# Designing a nanobody against a Bacteroidota nucleotidyltransferase domain protein

The target is a nucleotidyltransferase domain-containing protein from Bacteroidota.

Target sequence: MDTATREYLLAKKEKVSKQFKKVMQELYGERLAKVILYGSYARGDFHEESDIDFLVVLNDESINTFREVKFVNEQINKIVLEWSMAISFVPMNIKRFEKAKTPLLHFIRKEGKIL

Starting nanobody, numbered sequentially along the chain: QVQLVESGGGLVQAGGSLRLSCAASGNIYRISTMGWYRQTPGSQRELVATIESKGGRLAGNTNYVDSVKGRFTISGDNAKNTVYLQMSSLKPEDTAVYYCNLLDFDAPDLRFTAYWGQGTQVTVSS

The predicted pose of the binder on its target:
Amino acid sequence: MDTATREYLLAKKEKVSKQFKKVMQELYGERLAKVILYGSYARGDFHEESDIDFLVVLNDESINTFREVKFVNEQINKIVLEWSMAISFVPMNIKRFEKAKTPLLHFIRKEGKIL
Amino acid sequence: QVQLVESGGGLVQAGGSLRLSCAASGNIYRISTMGWYRQTPGSQRELVATIESKGGRLAGNTNYVDSVKGRFTISGDNAKNTVYLQMSSLKPEDTAVYYCNLLDFDAPDLRFTAYWGQGTQVTVSS
């Protein structure tokens, strides 16, 4: 990937990340604990077809993943449509985020960027 | 890996009709919405019409920009993964490149993706 394309994608990633956080704040309000960028855009090894990976940590005691997907569906699709950039949305409750020892959370704690 | 192929554009006299088609193929997981957008040089793409998925079929709610209400009709054919735009009472101001769009959700990866077609030119002469 050439330097110009990389710089374009990084600029786009910054704008998408900012809008995504704002939309999560608007949708979730007090339920939102944090939004974490992870994956190739957090590491810097992304390519032109890479999605942007977001972990959305919620203050809830428990959550149902697909119920949360349904809740955010319309607003995430607006971002994806506007920027032509695929988005991965992974919701997680705060207790699991703090205590679970999964491979995904290992990499997020190591490489993730709190937005 | 999703491909959208538009067809049905062309040159038509004011007052005339055209039917646009958009066939989707490839690794489609769950269509949430398909639609038509249009663009003139120097302007942003504008929404024309959308149709939502309901129960896995392109048969849910429709939405139209005000300037085409009563003149354009969006519909779907689930057997063909195809969306149509029936355009009637065409005006010179409808002249644009028309783009098909598909919003997909990949449940295993929790991934939202938009796909666009290449566009088809519609030209309405007076």

Every structure and binding effect described here comes from computation rather than experiment.

## CDR1 and the target helix

The first candidate makes the replacement T33K in the nanobody's CDR1, and it outperforms the starting design in silico. Neither threonine nor the longer, positively charged lysine keeps a steady contact with the target, so the contacts do not explain the gain. The K33 design becomes the incumbent, the one to beat.

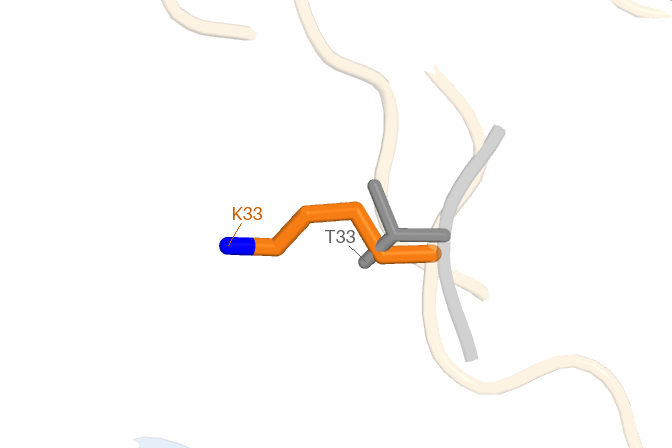
T33K, with the old side chain in gray and the new one in orange; target residues, blue in these close-ups, are too distant to appear here. In every panel, a dashed line is a polar contact in that particular model; the text goes by what most predictions agree on, which may be fewer bonds.

Next door, S32E makes predicted affinity fall sharply. The serine grazes the target's helical residues N73 and N77, while glutamate only brushes N73. A likely cost is bringing a negative charge to the interface without gaining a hydrogen bond in return. S32 stays.

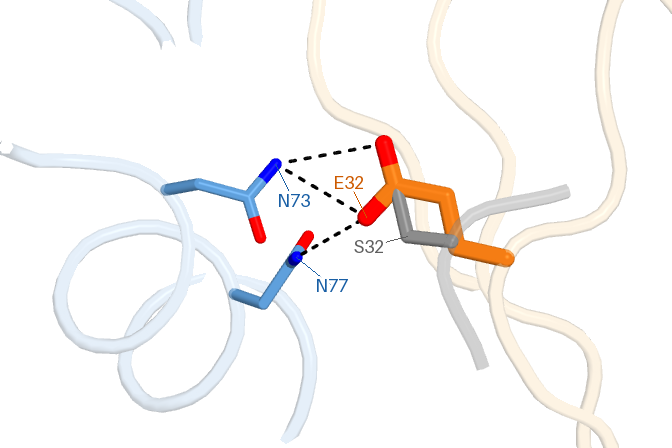
S32E beside target residues N73 and N77.

## The hydrophobic side chains of CDR3

With F105R in CDR3, the candidate comes out far behind in the prediction. The phenylalanine rests against target V69, and the arginine version yields no reliable model of the complex. A flexible, charged side chain is probably a poor substitute for a flat ring on this nonpolar patch.

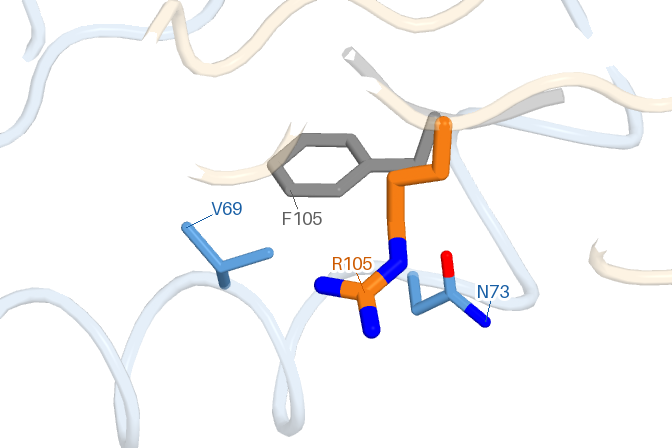
F105R with target residues V69 and N73.

The paired CDR3 replacements L103E and T113V are expected to hurt badly. In the incumbent, L103 lies against target N77 and L81, and T113 against target A86, but the candidate cannot be placed with confidence. A carboxylate next to the target's leucine is a plausible culprit, although the two effects cannot be separated.

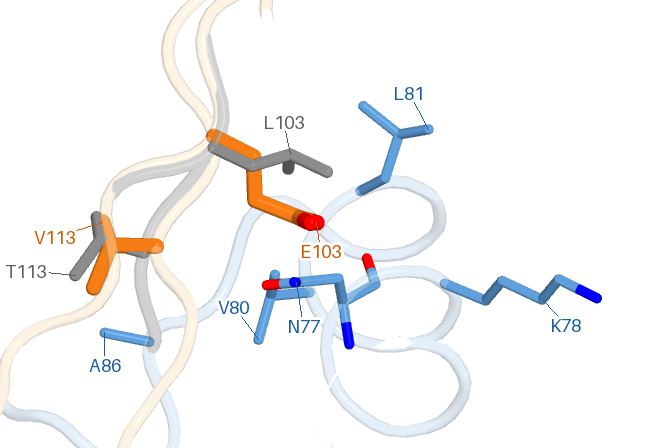
L103E and T113V, overlaid on the earlier pose, near target N77, L81 and A86.

Combining P108A and L110F, both in CDR3, leaves predicted affinity essentially unchanged. Position 108 has no lasting target contact in either form. L110 nestles against target T65, F89 and V90, and its backbone forms a hydrogen bond with that of F89.

Phenylalanine keeps that bond but shifts its packing toward the target's helical T65, F66 and V69, while the nanobody's F112 loses touch with target F89. This looks like an even trade of hydrophobic contacts, and the incumbent remains.

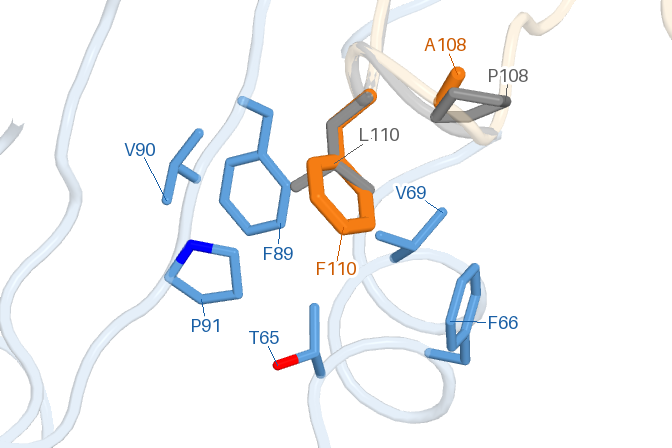
P108A and L110F, with target T65, F66, V69, F89 and V90.

L110Y on its own underperforms by a wide margin in silico. Tyrosine retains the backbone bond and the contacts with target T65 and V90, but neither it nor the nanobody's F112 now packs against target F89. Unlike phenylalanine, it picks up nothing at target F66 or V69 to compensate. Its hydroxyl may be awkward in this largely nonpolar site.

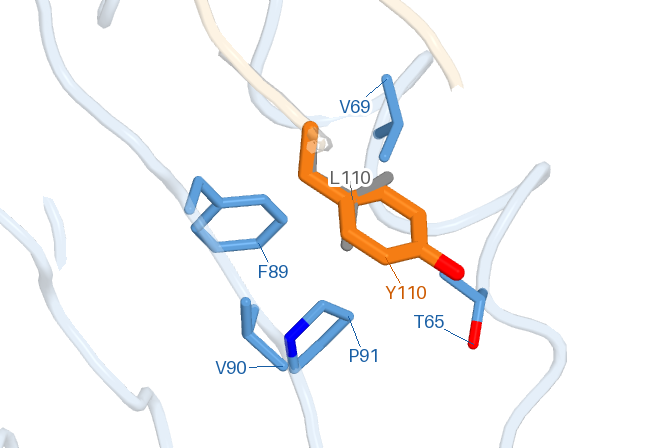
L110Y among target T65, V69, F89 and V90.

Predicted affinity also drops steeply with L103Y. The leucine's fit against target N77 and L81 gives way to a complex too uncertain to interpret. Together with the earlier glutamate candidate, this suggests that the position prefers a moderately sized aliphatic side chain to a bulky or polar one.

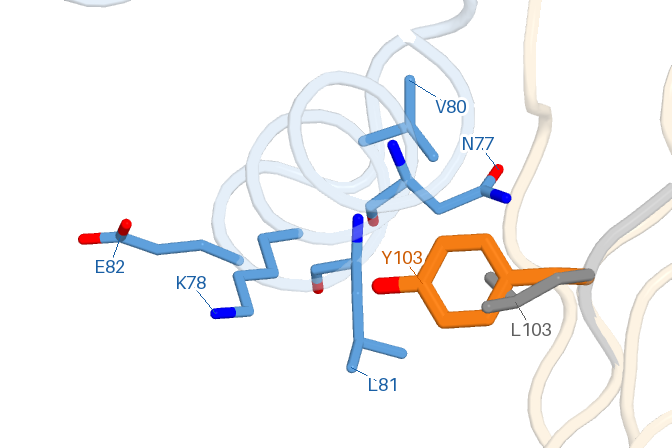
L103Y, superimposed on the earlier pose, near target N77, V80 and L81.

## The target's acidic loop and helical asparagines

The CDR3 replacement R111L is expected to weaken binding greatly. Arginine lies against D51 in a target loop and A86 in a target strand, whereas the leucine candidate has no dependable binding geometry. Leucine offers a nonpolar surface, but it lacks the reach and positive charge that presumably suit the neighboring aspartate.

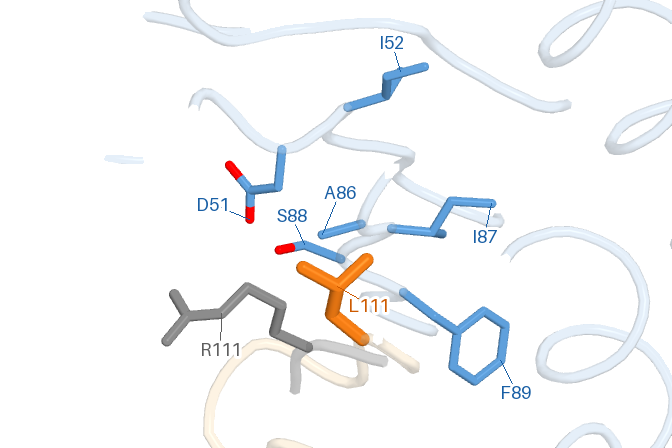
R111L, placed on the earlier pose, with target D51, A86 and S88.

Back in CDR1, S32Q comes out ahead in the prediction. Where serine only skims target N73 and N77, glutamine forms hydrogen bonds with both. The nanobody's F112 loses its contact with target F89, evidently an affordable loss here.

Glutamine is about as long as glutamate, but its neutral amide can donate hydrogen bonds as well as accept them, which probably makes it the better partner for asparagines. The new incumbent carries Q32 and K33.

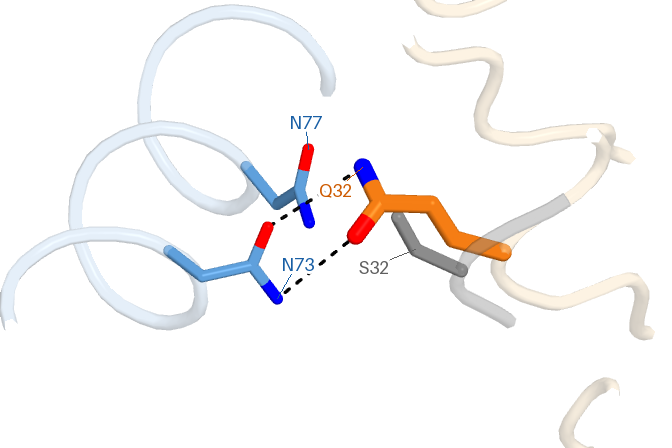
S32Q alongside target N73 and N77.

## CDR3 along the target strand

A114G puts the candidate far behind the incumbent in the prediction. The alanine's methyl group sits against target V80 and L81, and with glycine the complex has no trustworthy pose. Losing that packing and loosening the backbone could both contribute in this version of the loop. A114 is retained.

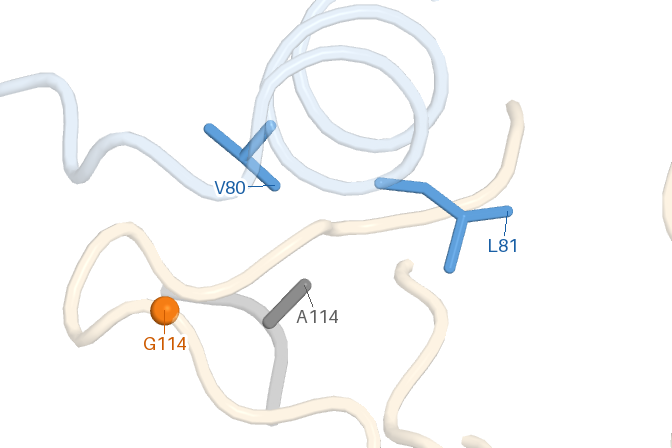
A114G, overlaid on the earlier pose, next to target V80 and L81.

Together, D109N and R111Q cause a large fall in predicted affinity. D109 makes only glancing contact with target S88, while R111 lies against target D51 and A86, and the candidate's placement becomes uncertain. Both replacements swap a charge for a neutral amide. Given R111L, the missing arginine is the stronger suspect, though this pair cannot establish that.

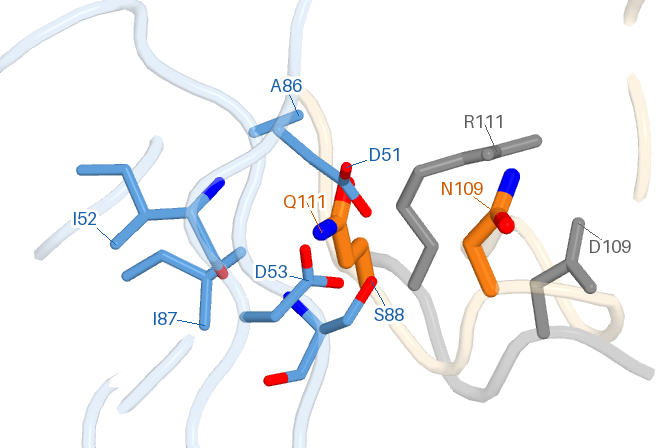
D109N and R111Q, set on the earlier pose, near target D51, A86 and S88.

D109V performs about as well as the incumbent in silico. Valine brushes target S88 just as lightly as aspartate does. Since an acid and a hydrophobe fare alike, this side chain seems to contribute little to the interface. The incumbent keeps D109.

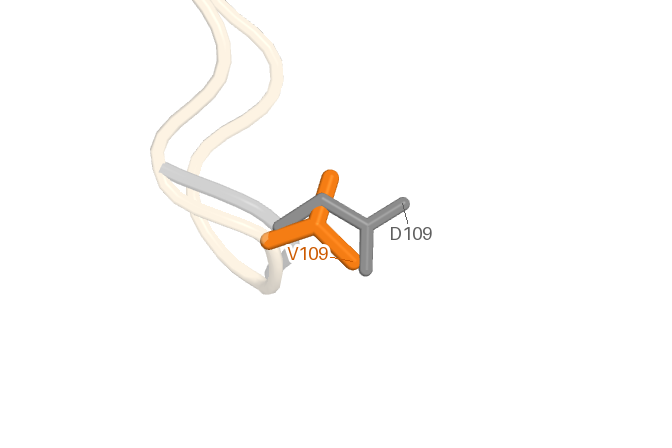
D109V, with no target residue near enough to be drawn.

The combination of A107V and L110G is expected to hurt considerably. Position 107 only grazes target F66, whether alanine or valine. Glycine at 110 preserves the backbone bond to target F89 but gives up the leucine's packing against target T65, F66, F89 and V90.

A new contact between the nanobody's F112 and target N77 does not make up the difference. The emptied hydrophobic site is the likeliest explanation, although valine's share is unknown.

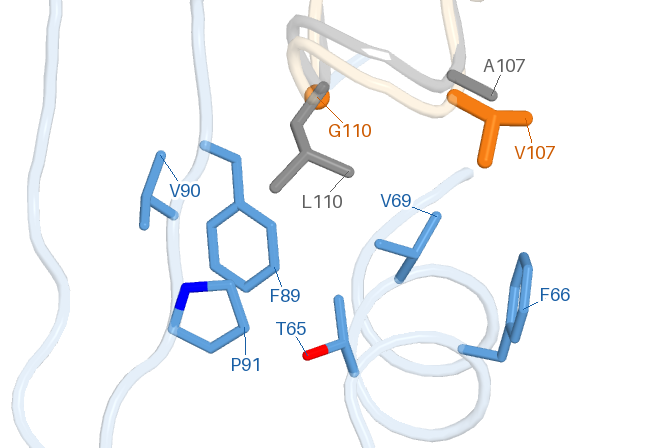
A107V and L110G, with target T65, F66, F89 and V90.

With R111Y, the candidate underperforms heavily in silico. Arginine's contacts with target D51 and A86 give way to a complex that cannot be modelled reliably. Tyrosine is large and can form hydrogen bonds, so size and polarity alone appear insufficient without the flexible, positively charged side chain.

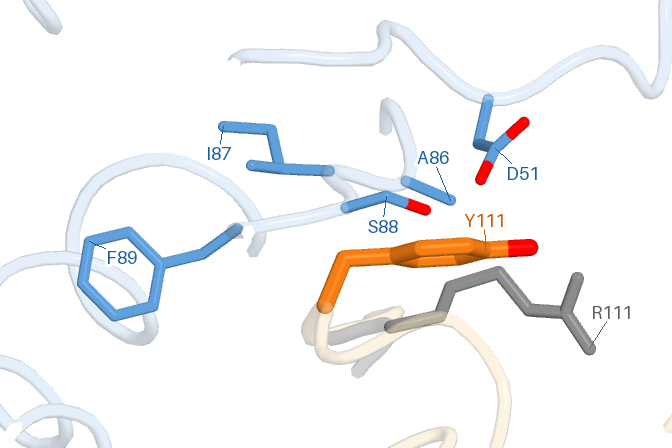
R111Y, superimposed on the earlier pose, near target D51, A86 and S88.

Predicted affinity plunges when R111E is paired with F112Y. In the incumbent, R111 meets target D51 and A86, while F112 packs against target N73 and I76 and makes a backbone hydrogen bond with target I87. The candidate settles into no convincing pose.

Glutamate may repel the target's aspartate, and tyrosine adds a hydroxyl to a packed ring. Because other replacements of R111 fare badly too, this says little about F112Y itself.

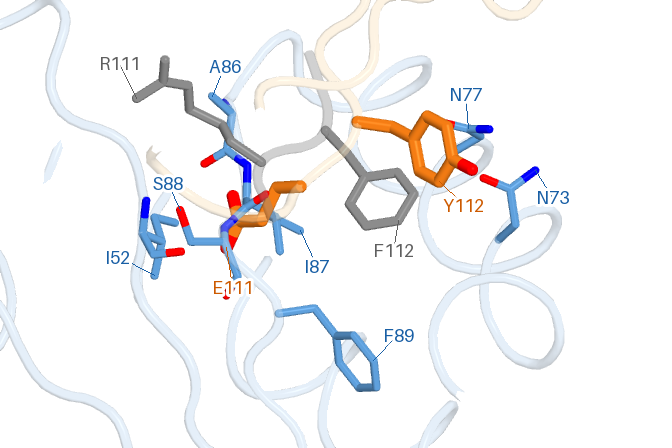
R111E and F112Y, laid over the earlier pose, with target N73, A86, I87 and F89.

## The helical face around N73

Q32N comes out behind in the prediction. Glutamine hydrogen-bonds to target N73 and N77, but asparagine holds only the bond to N73. The amide is the same and the side chain is one methylene shorter, so reach is the probable difference. Q32 stays.

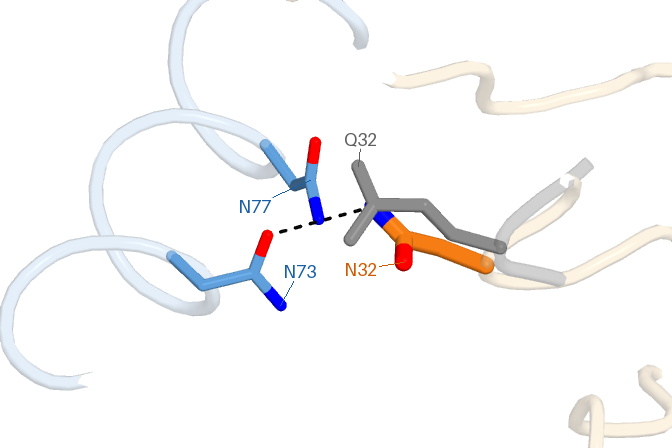
Q32N facing target N73 and N77.

A candidate with K33S and F105L trails the incumbent by a long way in silico. Position 33 still makes no stable target contact. At 105, the ring's packing against target V69 shrinks to a light touch of leucine on target V69 and N73. Looser packing may matter, but so may losing the lysine that improved the prediction earlier, and the loss cannot be assigned to either alone.

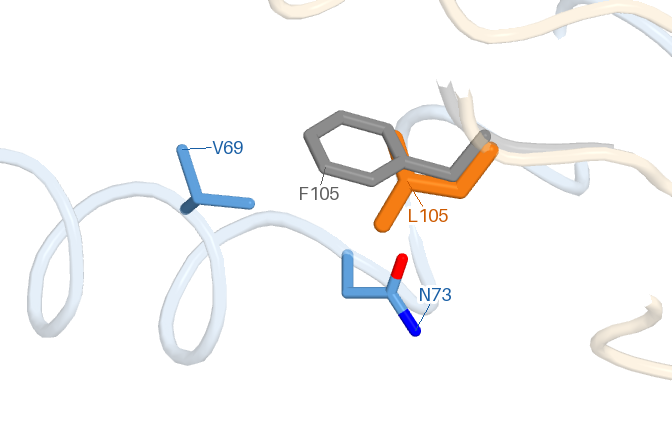
F105L near target V69 and N73.

## The base of CDR3 and the framework

Making P108A and A114G together raises predicted affinity. Position 108 remains without a steady target contact. G114 gives up the alanine's packing against target V80 and L81 and forms a backbone hydrogen bond with target M85. The nanobody's framework residue W116 gains a hydrogen bond to the backbone of target L81 and packs against target S84.

A114G alone fares far worse on this same incumbent, so its effect depends on position 108. One possible reading is that removing the proline lets CDR3 adjust, allowing glycine to bring the backbone closer to the target. Both replacements are kept.

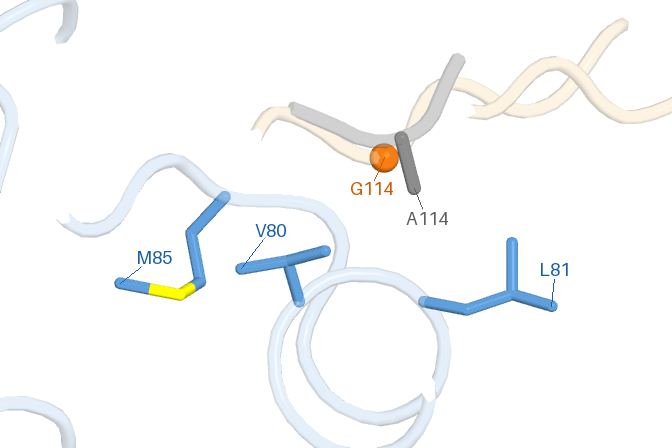
A114G with target V80, L81 and M85.

## The complete interface

This last candidate is the best overall. It carries S32Q, T33K, P108A and A114G, has a confidently modelled interface, and comes out far ahead of the starting nanobody in the prediction.

Final sequence: QVQLVESGGGLVQAGGSLRLSCAASGNIYRIQKMGWYRQTPGSQRELVATIESKGGRLAGNTNYVDSVKGRFTISGDNAKNTVYLQMSSLKPEDTAVYYCNLLDFDAADLRFTGYWGQGTQVTVSS

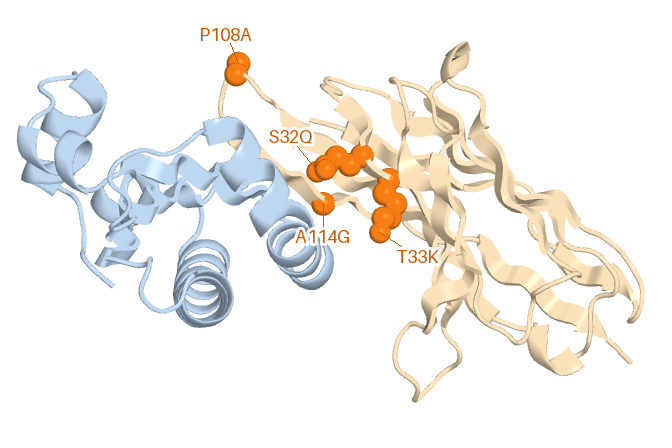
The final complex, with the target in pale blue, the nanobody in pale orange and the side chains that differ from the start as orange spheres.

The predictions favor a CDR3 whose backbone hydrogen-bonds to target F89, I87 and M85 through nanobody positions 110, 112 and 114. Hydrophobic side chains fill in around it: L103 against target L81, F105 against target V69, L110 among target T65, F66, F89 and V90, and F112 against target I76 and V80. Framework W116 extends the interface to target L81 and S84.

Among polar residues, they favor arginine at 111 beside target D51, and glutamine at 32, a neutral amide long enough to reach target N73 and N77. Lysine at 33 is preferred for reasons the contacts do not reveal, while position 109 tolerates aspartate or valine.

The predictions argue against replacing R111, putting an acid at 32, adding charge to the hydrophobic patches, or using tyrosine at 103 or 110. They also suggest keeping a substantial nonpolar side chain at 110, and they favor glycine at 114 only in the company of alanine at 108.